Interviewer: The target is a bacterial GIY-YIG domain-containing protein, with this sequence: MTKNNHFIYILTNKNHTTFYVGRTIDLIQRIYTHRQKLVEGFTKKYNLTKLVYFESGGDFESSLARERKIKKYCRAWKKNLIESINPEWKDLYNLITKT

The starting antibody Fv, numbered sequentially along each chain, is: VH: EVQLQESGPSLVKPSQTLSLTCSVTGDSVTSNHWSWIRKFPGNKLEYMGYITDGGDTLYHPSLKSRISITRDTSKNQHYLQLSSVTTEDTATYYCANIRGTYWGEGTLVTVSA VL: DIVLTQSPATLSVTPGDSVSLSCRASQSVYFFLHWYQQKSHESPRLLIKYADERVSGIPSRFSGSGSGTDFTLSINSVETEDFGMYFCQQIYSGLRTFGGGTKLEIK

Structure prediction before any mutation:
Amino acid sequence: MTKNNHFIYILTNKNHTTFYVGRTIDLIQRIYTHRQKLVEGFTKKYNLTKLVYFESGGDFESSLARERKIKKYCRAWKKNLIESINPEWKDLYNLITKT
Amino acid sequence: EVQLQESGPSLVKPSQTLSLTCSVTGDSVTSNHWSWIRKFPGNKLEYMGYITDGGDTLYHPSLKSRISITRDTSKNQHYLQLSSVTTEDTATYYCANIRGTYWGEGTLVTVSA
Amino acid sequence: DIVLTQSPATLSVTPGDSVSLSCRASQSVYFFLHWYQQKSHESPRLLIKYADERVSGIPSRFSGSGSGTDFTLSINSVETEDFGMYFCQQIYSGLRTFGGGTKLEIK
Repeated sequence: MTKNNHFIYILTNKNHTTFYVGRTIDLIQRIYTHRQKLVEGFTKKYNLTKLVYFESGGDFESSLARERKIKKYCRAWKKNLIESINPEWKDLYNLITKT
Repeated sequence: EVQLQESGPSLVKPSQTLSLTCSVTGDSVTSNHWSWIRKFPGNKLEYMGYITDGGDTLYHPSLKSRISITRDTSKNQHYLQLSSVTTEDTATYYCANIRGTYWGEGTLVTVSA
Repeated sequence: DIVLTQSPATLSVTPGDSVSLSCRASQSVYFFLHWYQQKSHESPRLLIKYADERVSGIPSRFSGSGSGTDFTLSINSVETEDFGMYFCQQIYSGLRTFGGGTKLEIK
């Protein structure tokens, strides 16, 4: 039973001005999809391809609740969350794709 | 280029408040997140907390009732206050940026009657 | 709290030896792990960030590896200036906790 495999993540643009909060069970594939702009929507429209934050959200219900909470954060709180683990604003996709 | 320097008393009596200053040069106190870390006798490190560039704070839960990290933007300084100290708070205290690339020299604070 | 367990507690070596220092996390921290060196009477010095990224200016004999719960700091051909304490730090949790340290000392 794969009950602790949900991720909550934050994407941003090159200039870190617009944020997208998402949830997925397959982080690498989901971020790849965003980076290739394969899905119509907010991230394609605003060129949000840089992965700057992720966390394990546990099961479906916990991760859904966490995602909703983070979506409601103001810009400053999203920035604080990102910088708690990624103060250099690295594109974390390059790190999670290293085996 | 960026330099951090701790200052404050080296001896504090039990039950008093420990107060330390970190002076920042080569960067603005509002341009970074600034941390306090301490090293106990026996070489154990504890991350005490930090203040964000916007002034929000995060503290170690075991210290939350006794710790305050603040800043003064006009003096380019940030501060640690730790209330109700005991001998277990004897440690070398460091300030650092959150990335861990700049550290102060550290200041030993002894809590003794 | 995430607990980081470093082993061995003390490692006695001769200059020129190659060594590996272990850091194990009580739960996954993915790649959010840093390594620090601290020599006597000095402040900690960041060596490796994000498990395997050597900080600019750190000699190439230092390298980091691992992810998740098991991490290793390797020093290829220890030099006399390398003796001192080594700490891992996880930054995945907002607590940013340190391991207990490994003392690298001359045999």

Designer: Every structure and outcome here is a computed prediction, and none is a measurement.

Interviewer: Would you expect L:Tyr30Phe, in the light chain, to loosen the hold on the target?

Designer: No, the predicted hold tightens, so this becomes the incumbent, the best design so far. Either CDR-L1 ring rests against Phe7 and Phe54 (unprefixed residues are the target's). The contacts don't explain the gain, though such oily surroundings may favor a ring without a hydroxyl.

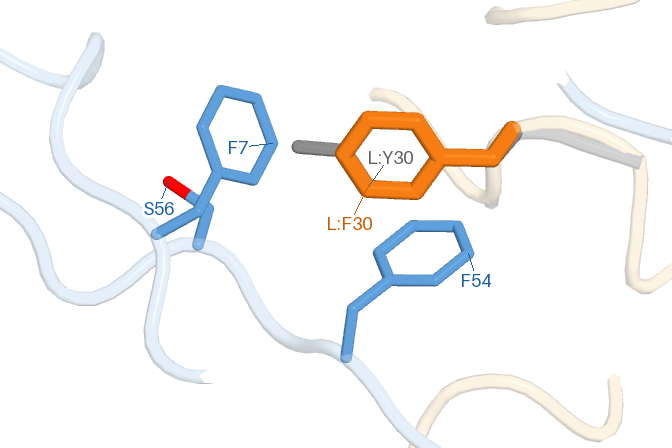
L:Tyr30Phe beside Phe7, Phe54 and Ser56, with the old side chain gray, the new one orange and target residues blue. The close-ups each come from a single predicted structure, whose polar contacts are dashed; the text counts only contacts that most of the models share.

Interviewer: Does the H:Tyr50Lys/L:Phe32Gly variant, which also alters the heavy chain, lose affinity?

Designer: Yes, predicted affinity falls sharply, and no reliable bound arrangement emerges. H:Tyr50 only grazes Ser84, whereas L:Phe32 lies against Phe54 and Ile85. Removing that ring plausibly leaves a hole, but the new lysine could also be responsible.

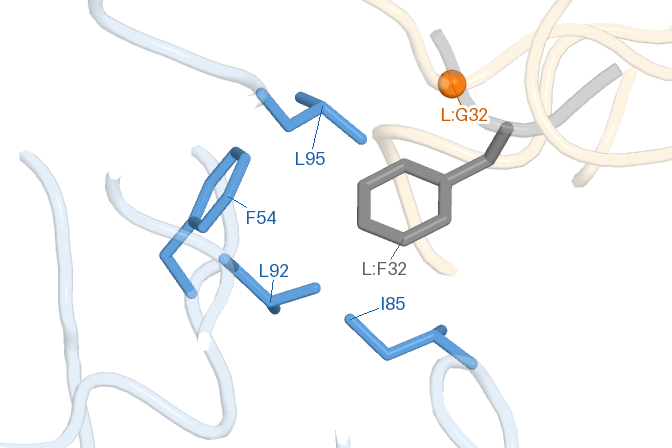
L:Phe32Gly with Phe54, Ile85, Leu92 and Leu95.

Interviewer: Does H:Asp56Ser/L:Arg96Lys bind more tightly or more loosely than the incumbent?

Designer: More tightly, by prediction, and both changes stay. In CDR-H2, serine merely brushes Asn80, where aspartate made a hydrogen bond. In CDR-L3, lysine keeps arginine's hydrogen bond to the Ser84 backbone. Nothing there accounts for the improvement, and neither change can be credited alone.

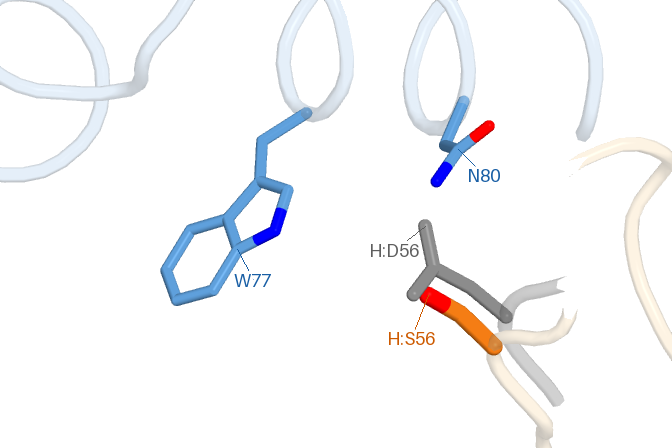
H:Asp56Ser with Trp77 and Asn80.

Interviewer: Tell me whether H:Leu58Tyr/L:Tyr92Phe affects binding.

Designer: It seems to: predicted binding improves, making this the incumbent. H:Tyr58 just reaches Asn80, where leucine had no lasting contact. L:Phe92 gives up tyrosine's hydrogen bond to the Ser56 backbone but lies along Phe54, Glu55 and Ser56, while L:Phe32 picks up Leu92. Broader packing may be the benefit, though the changes aren't separated.

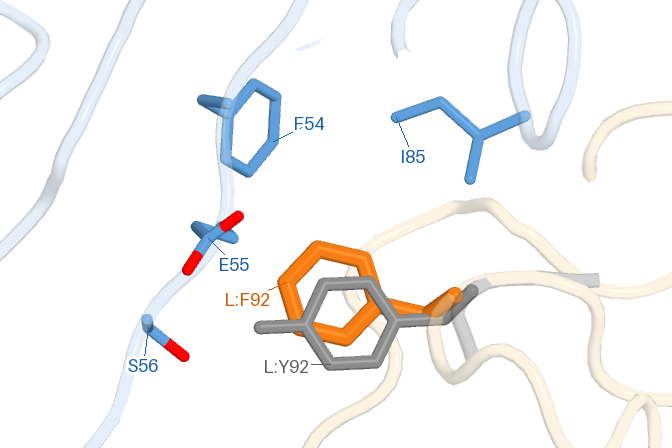
L:Tyr92Phe with Phe54, Glu55, Ser56 and Ile85.

Interviewer: Would you expect H:Tyr58Ser/L:Glu53Pro to loosen the hold?

Designer: Yes, the predicted hold loosens greatly, and the binder can't be placed with confidence. Proline cannot make L:Glu53's salt bridge with Lys90 and may distort CDR-L2. That seems likelier to matter than H:Tyr58's faint touch on Asn80, but neither is isolated.

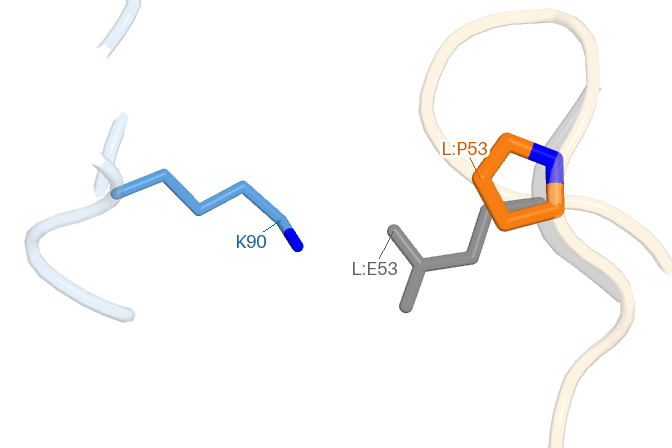
L:Glu53Pro near Lys90, with the variant laid onto the earlier design's pose.

Interviewer: Does L:Lys49Arg/L:Ile91Leu lose affinity?

Designer: Yes, predicted affinity drops. Arginine keeps this framework position's salt bridge with Glu88 and adds packing there, and L:Tyr50 gains a hydrogen bond to Glu88. Leucine meets Ile85, as isoleucine does. The extra contacts leave the loss unexplained.

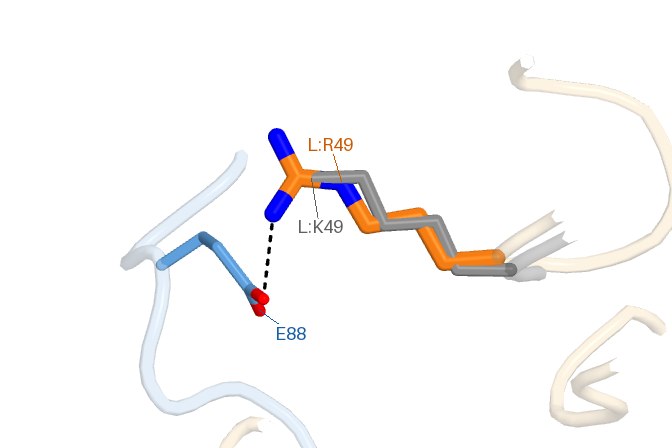
L:Lys49Arg with Glu88.

Interviewer: Is H:Asp53Lys/H:Arg99Asn tighter or looser than the incumbent?

Designer: Neither; it is predicted to bind about as well, and the incumbent stays. Reversing the charge at H:53 trades a salt bridge with Lys79 for one with Glu83, formerly a like-charged neighbor. In CDR-H3, asparagine only skims Pro87, losing arginine's hydrogen bond to that backbone and its packing on Pro87 and Glu88. A gain may offset a loss, or both may matter little.

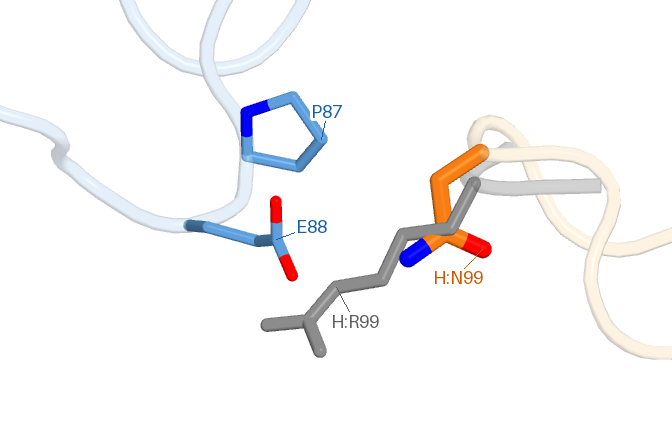
H:Arg99Asn with Pro87 and Glu88.

Interviewer: Tell me whether L:Phe92Leu affects binding.

Designer: It seems to: modelled binding weakens. Leucine leaves the strand at Phe54, Glu55 and Ser56 and scarcely reaches Ile85, while L:Phe32 loses Leu92. Being hydrophobic is apparently insufficient; a flat ring probably covers this strand better.

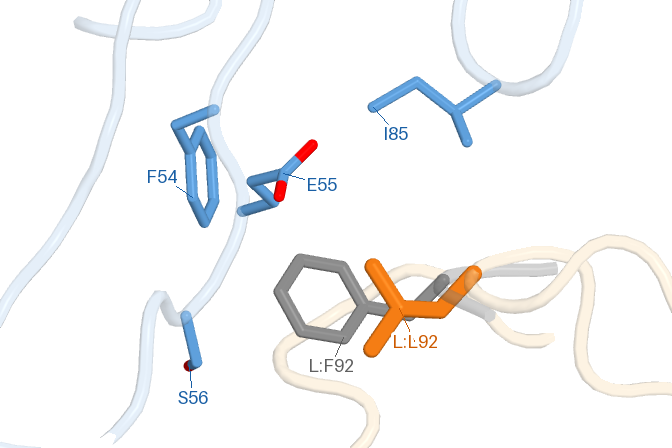
L:Phe92Leu with Phe54, Glu55, Ser56 and Ile85.

Interviewer: Would you expect L:Tyr50Ile to loosen the hold?

Designer: Yes, it loosens in the prediction. This CDR-L2 tyrosine leans on Lys90 and hydrogen-bonds to the Ile85 backbone. Isoleucine keeps the packing but has no polar group for the bond, which may explain the loss.

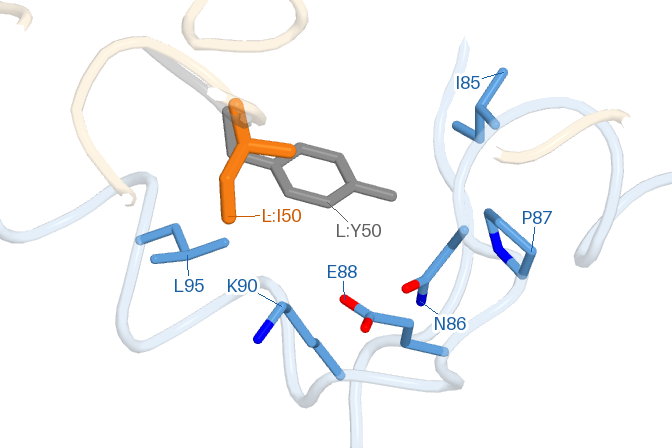
L:Tyr50Ile with Ile85, Asn86, Pro87, Glu88, Lys90 and Leu95.

Interviewer: Does H:Tyr58Glu/L:Asp52Lys lose affinity?

Designer: No, predicted affinity is roughly preserved, and the incumbent remains. H:Glu58 has no persistent contact, L:Lys52 forfeits the salt bridge with Lys98, and L:Phe32 slips off Leu92. L:Glu53 no longer sits near the like-charged Glu88, which might compensate. The Lys98 bridge appears dispensable, at least in this pairing.

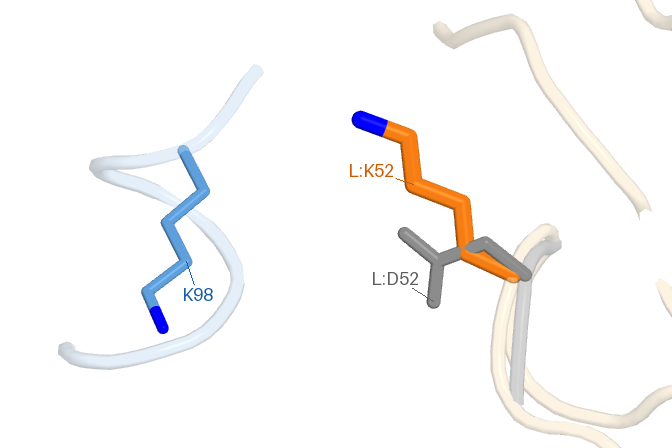
L:Asp52Lys with Lys98.

Interviewer: Does L:Phe32Tyr bind more tightly or more loosely?

Designer: Far more loosely, the prediction says. The ring still meets Phe54 and Ile85 but loses Leu92, while H:His33 gains packing on Glu83. I infer that this hydrophobic site has little room for a hydroxyl, which is also costly to bury without a partner.

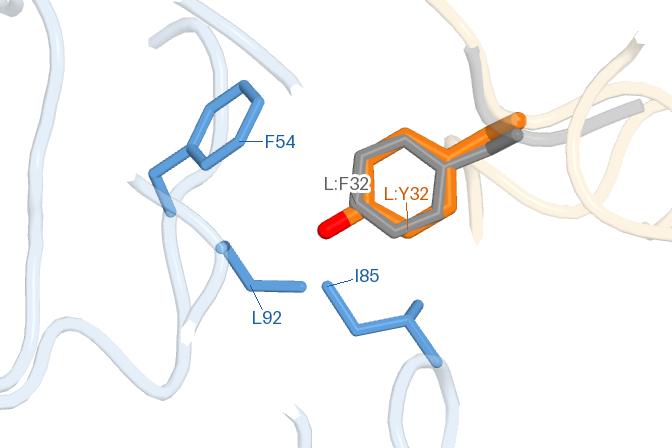
L:Phe32Tyr with Phe54, Ile85 and Leu92.

Interviewer: Tell me whether L:Phe31Leu/L:Phe92Gly affects binding.

Designer: It seems to: computed binding weakens. L:Leu31 keeps Leu95 and Ile96 but no longer reaches Phe54 or Leu92. L:Gly92 abandons the strand and hardly meets Ile85. Both changes uncover Phe54, and either could contribute.

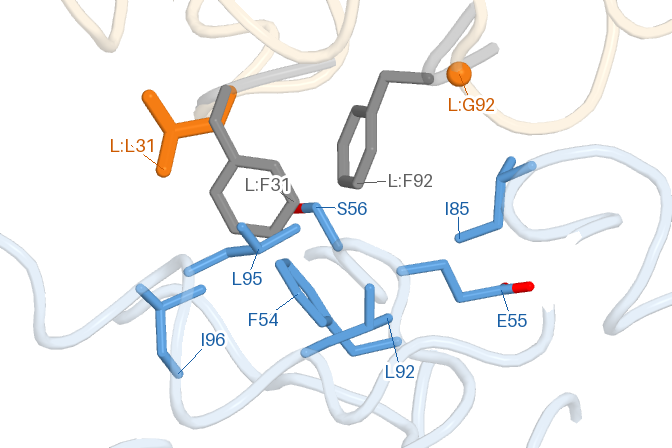
L:Phe31Leu/L:Phe92Gly with Phe54, Glu55, Ser56, Ile85, Leu92, Leu95 and Ile96.

Interviewer: Would you expect L:Asp52Gln/L:Ile91Tyr to loosen the hold?

Designer: Yes, the modelled hold loosens. Glutamine loses the Lys98 bridge. L:Tyr91 still contacts Ile85, but L:Tyr50's hydrogen bond moves from the Ile85 backbone to Glu88. Since losing that bridge was tolerated earlier, I suspect the bulkier L:91, though it isn't isolated.

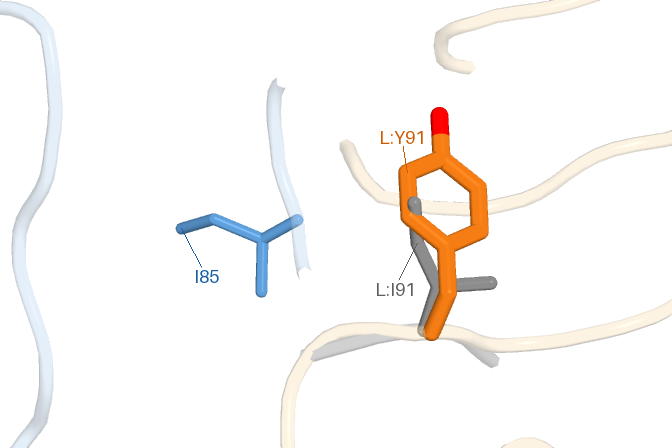
L:Ile91Tyr with Ile85.

Interviewer: Does H:Tyr50Phe/L:Tyr50Phe lose affinity?

Designer: Yes, some predicted affinity is lost. H:Phe50 grazes Ser84 as tyrosine does. L:Phe50 keeps Lys90 but loses the hydrogen bond to the Ile85 backbone. That points to the light chain's hydroxyl, without clearing the heavy-chain change.

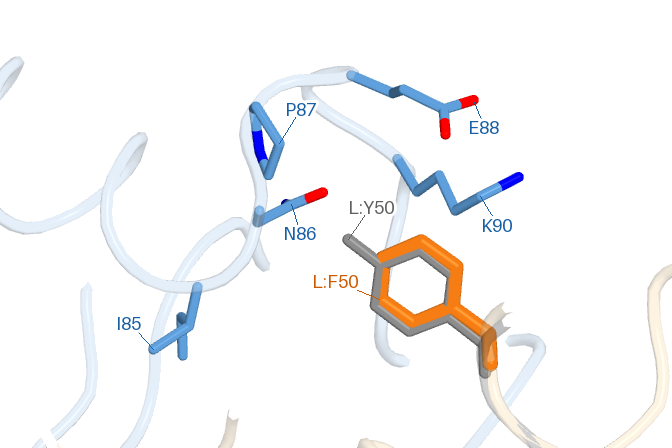
L:Tyr50Phe with Ile85, Asn86, Pro87, Glu88 and Lys90.

Interviewer: Is L:Tyr50His tighter or looser than the incumbent?

Designer: Much looser, by prediction. Histidine also rests on Lys90 without bonding to Ile85. It can form hydrogen bonds but is probably too short for this one. The contacts don't show why it fares worse than isoleucine.

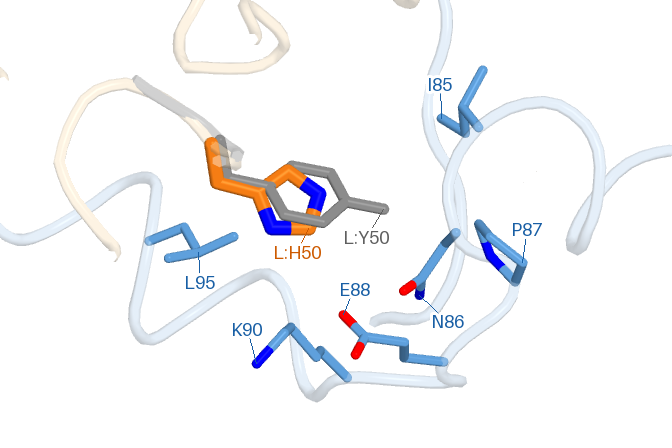
L:Tyr50His with Ile85, Asn86, Pro87, Glu88, Lys90 and Leu95.

Interviewer: Tell me whether H:Thr52Leu affects binding.

Designer: It seems to: predicted binding weakens greatly. Leucine sits against Asn80, as threonine does, but neighboring H:Asp53 loses its Lys79 bridge and moves away from Glu83, while H:Tyr50 and H:Ile98 settle against Ser84. The larger side chain may shift how the heavy chain meets this helix.

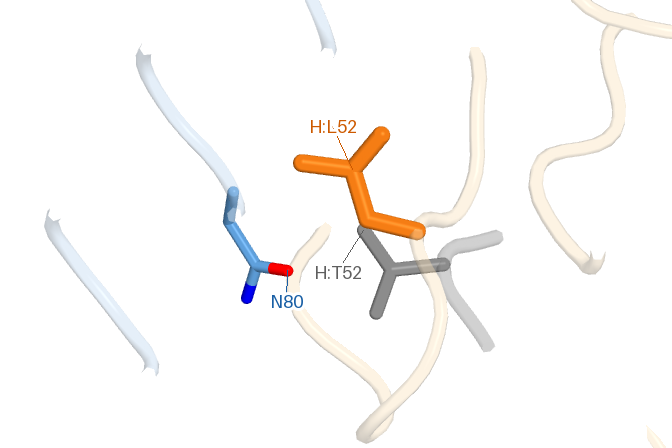
H:Thr52Leu with Asn80.

Interviewer: Would you expect L:Arg54Ser to loosen the hold?

Designer: No, the predicted hold is about the same, and the change isn't kept. Neither side chain at this CDR-L2 position makes steady contact with the target, which fits the lack of effect.

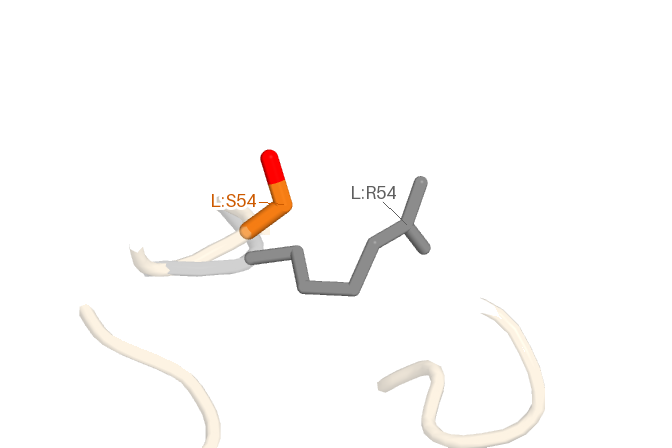
L:Arg54Ser, with no target residue close enough to be drawn.

Interviewer: Which design is best overall?

Designer: The one carrying H:Asp56Ser/H:Leu58Tyr/L:Tyr30Phe/L:Tyr92Phe/L:Arg96Lys. It is predicted to bind far better than the start, with a confidently modelled interface. Its sequence is: VH: EVQLQESGPSLVKPSQTLSLTCSVTGDSVTSNHWSWIRKFPGNKLEYMGYITDGGSTYYHPSLKSRISITRDTSKNQHYLQLSSVTTEDTATYYCANIRGTYWGEGTLVTVSA VL: DIVLTQSPATLSVTPGDSVSLSCRASQSVFFFLHWYQQKSHESPRLLIKYADERVSGIPSRFSGSGSGTDFTLSINSVETEDFGMYFCQQIFSGLKTFGGGTKLEIK

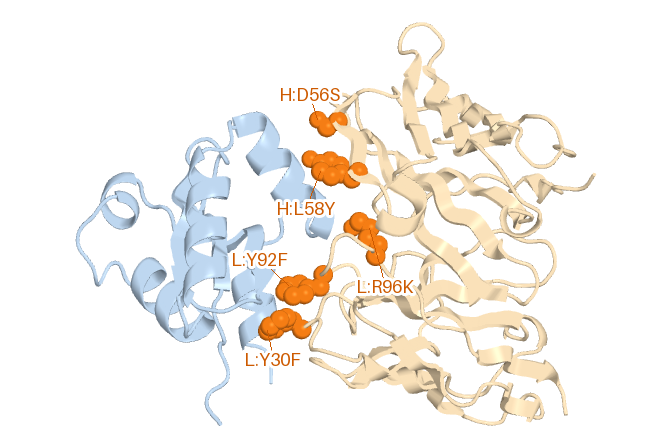
The whole final complex, with the target pale blue, the binder pale orange and side chains that differ from the start as orange spheres.

Interviewer: What does this target want from a binder?

Designer: The predictions favor phenylalanines at L:30, L:31, L:32 and L:92, clustered around Phe54 and covering the hydrophobic surface of Phe7, Ile85, Leu92, Leu95 and Ile96. The evidence is most direct at L:30 and L:32, where tyrosine does worse, and at L:92, where leucine does. At L:50 they favor tyrosine, whose hydroxyl can reach the Ile85 backbone, and at H:52 the compact threonine over leucine.

Around that core, the best design keeps L:Ile91 against Ile85, L:Lys49 paired with Glu88, L:Glu53 with Lys90, and L:Lys96 bonded to the Ser84 backbone, though these vary only alongside other changes. H:53, H:99, L:52 and L:54 look more forgiving.

The predictions argue against shrinking the aromatic cluster, adding a hydroxyl at L:32, replacing L:Tyr50 or enlarging H:52, and more tentatively against proline at L:53.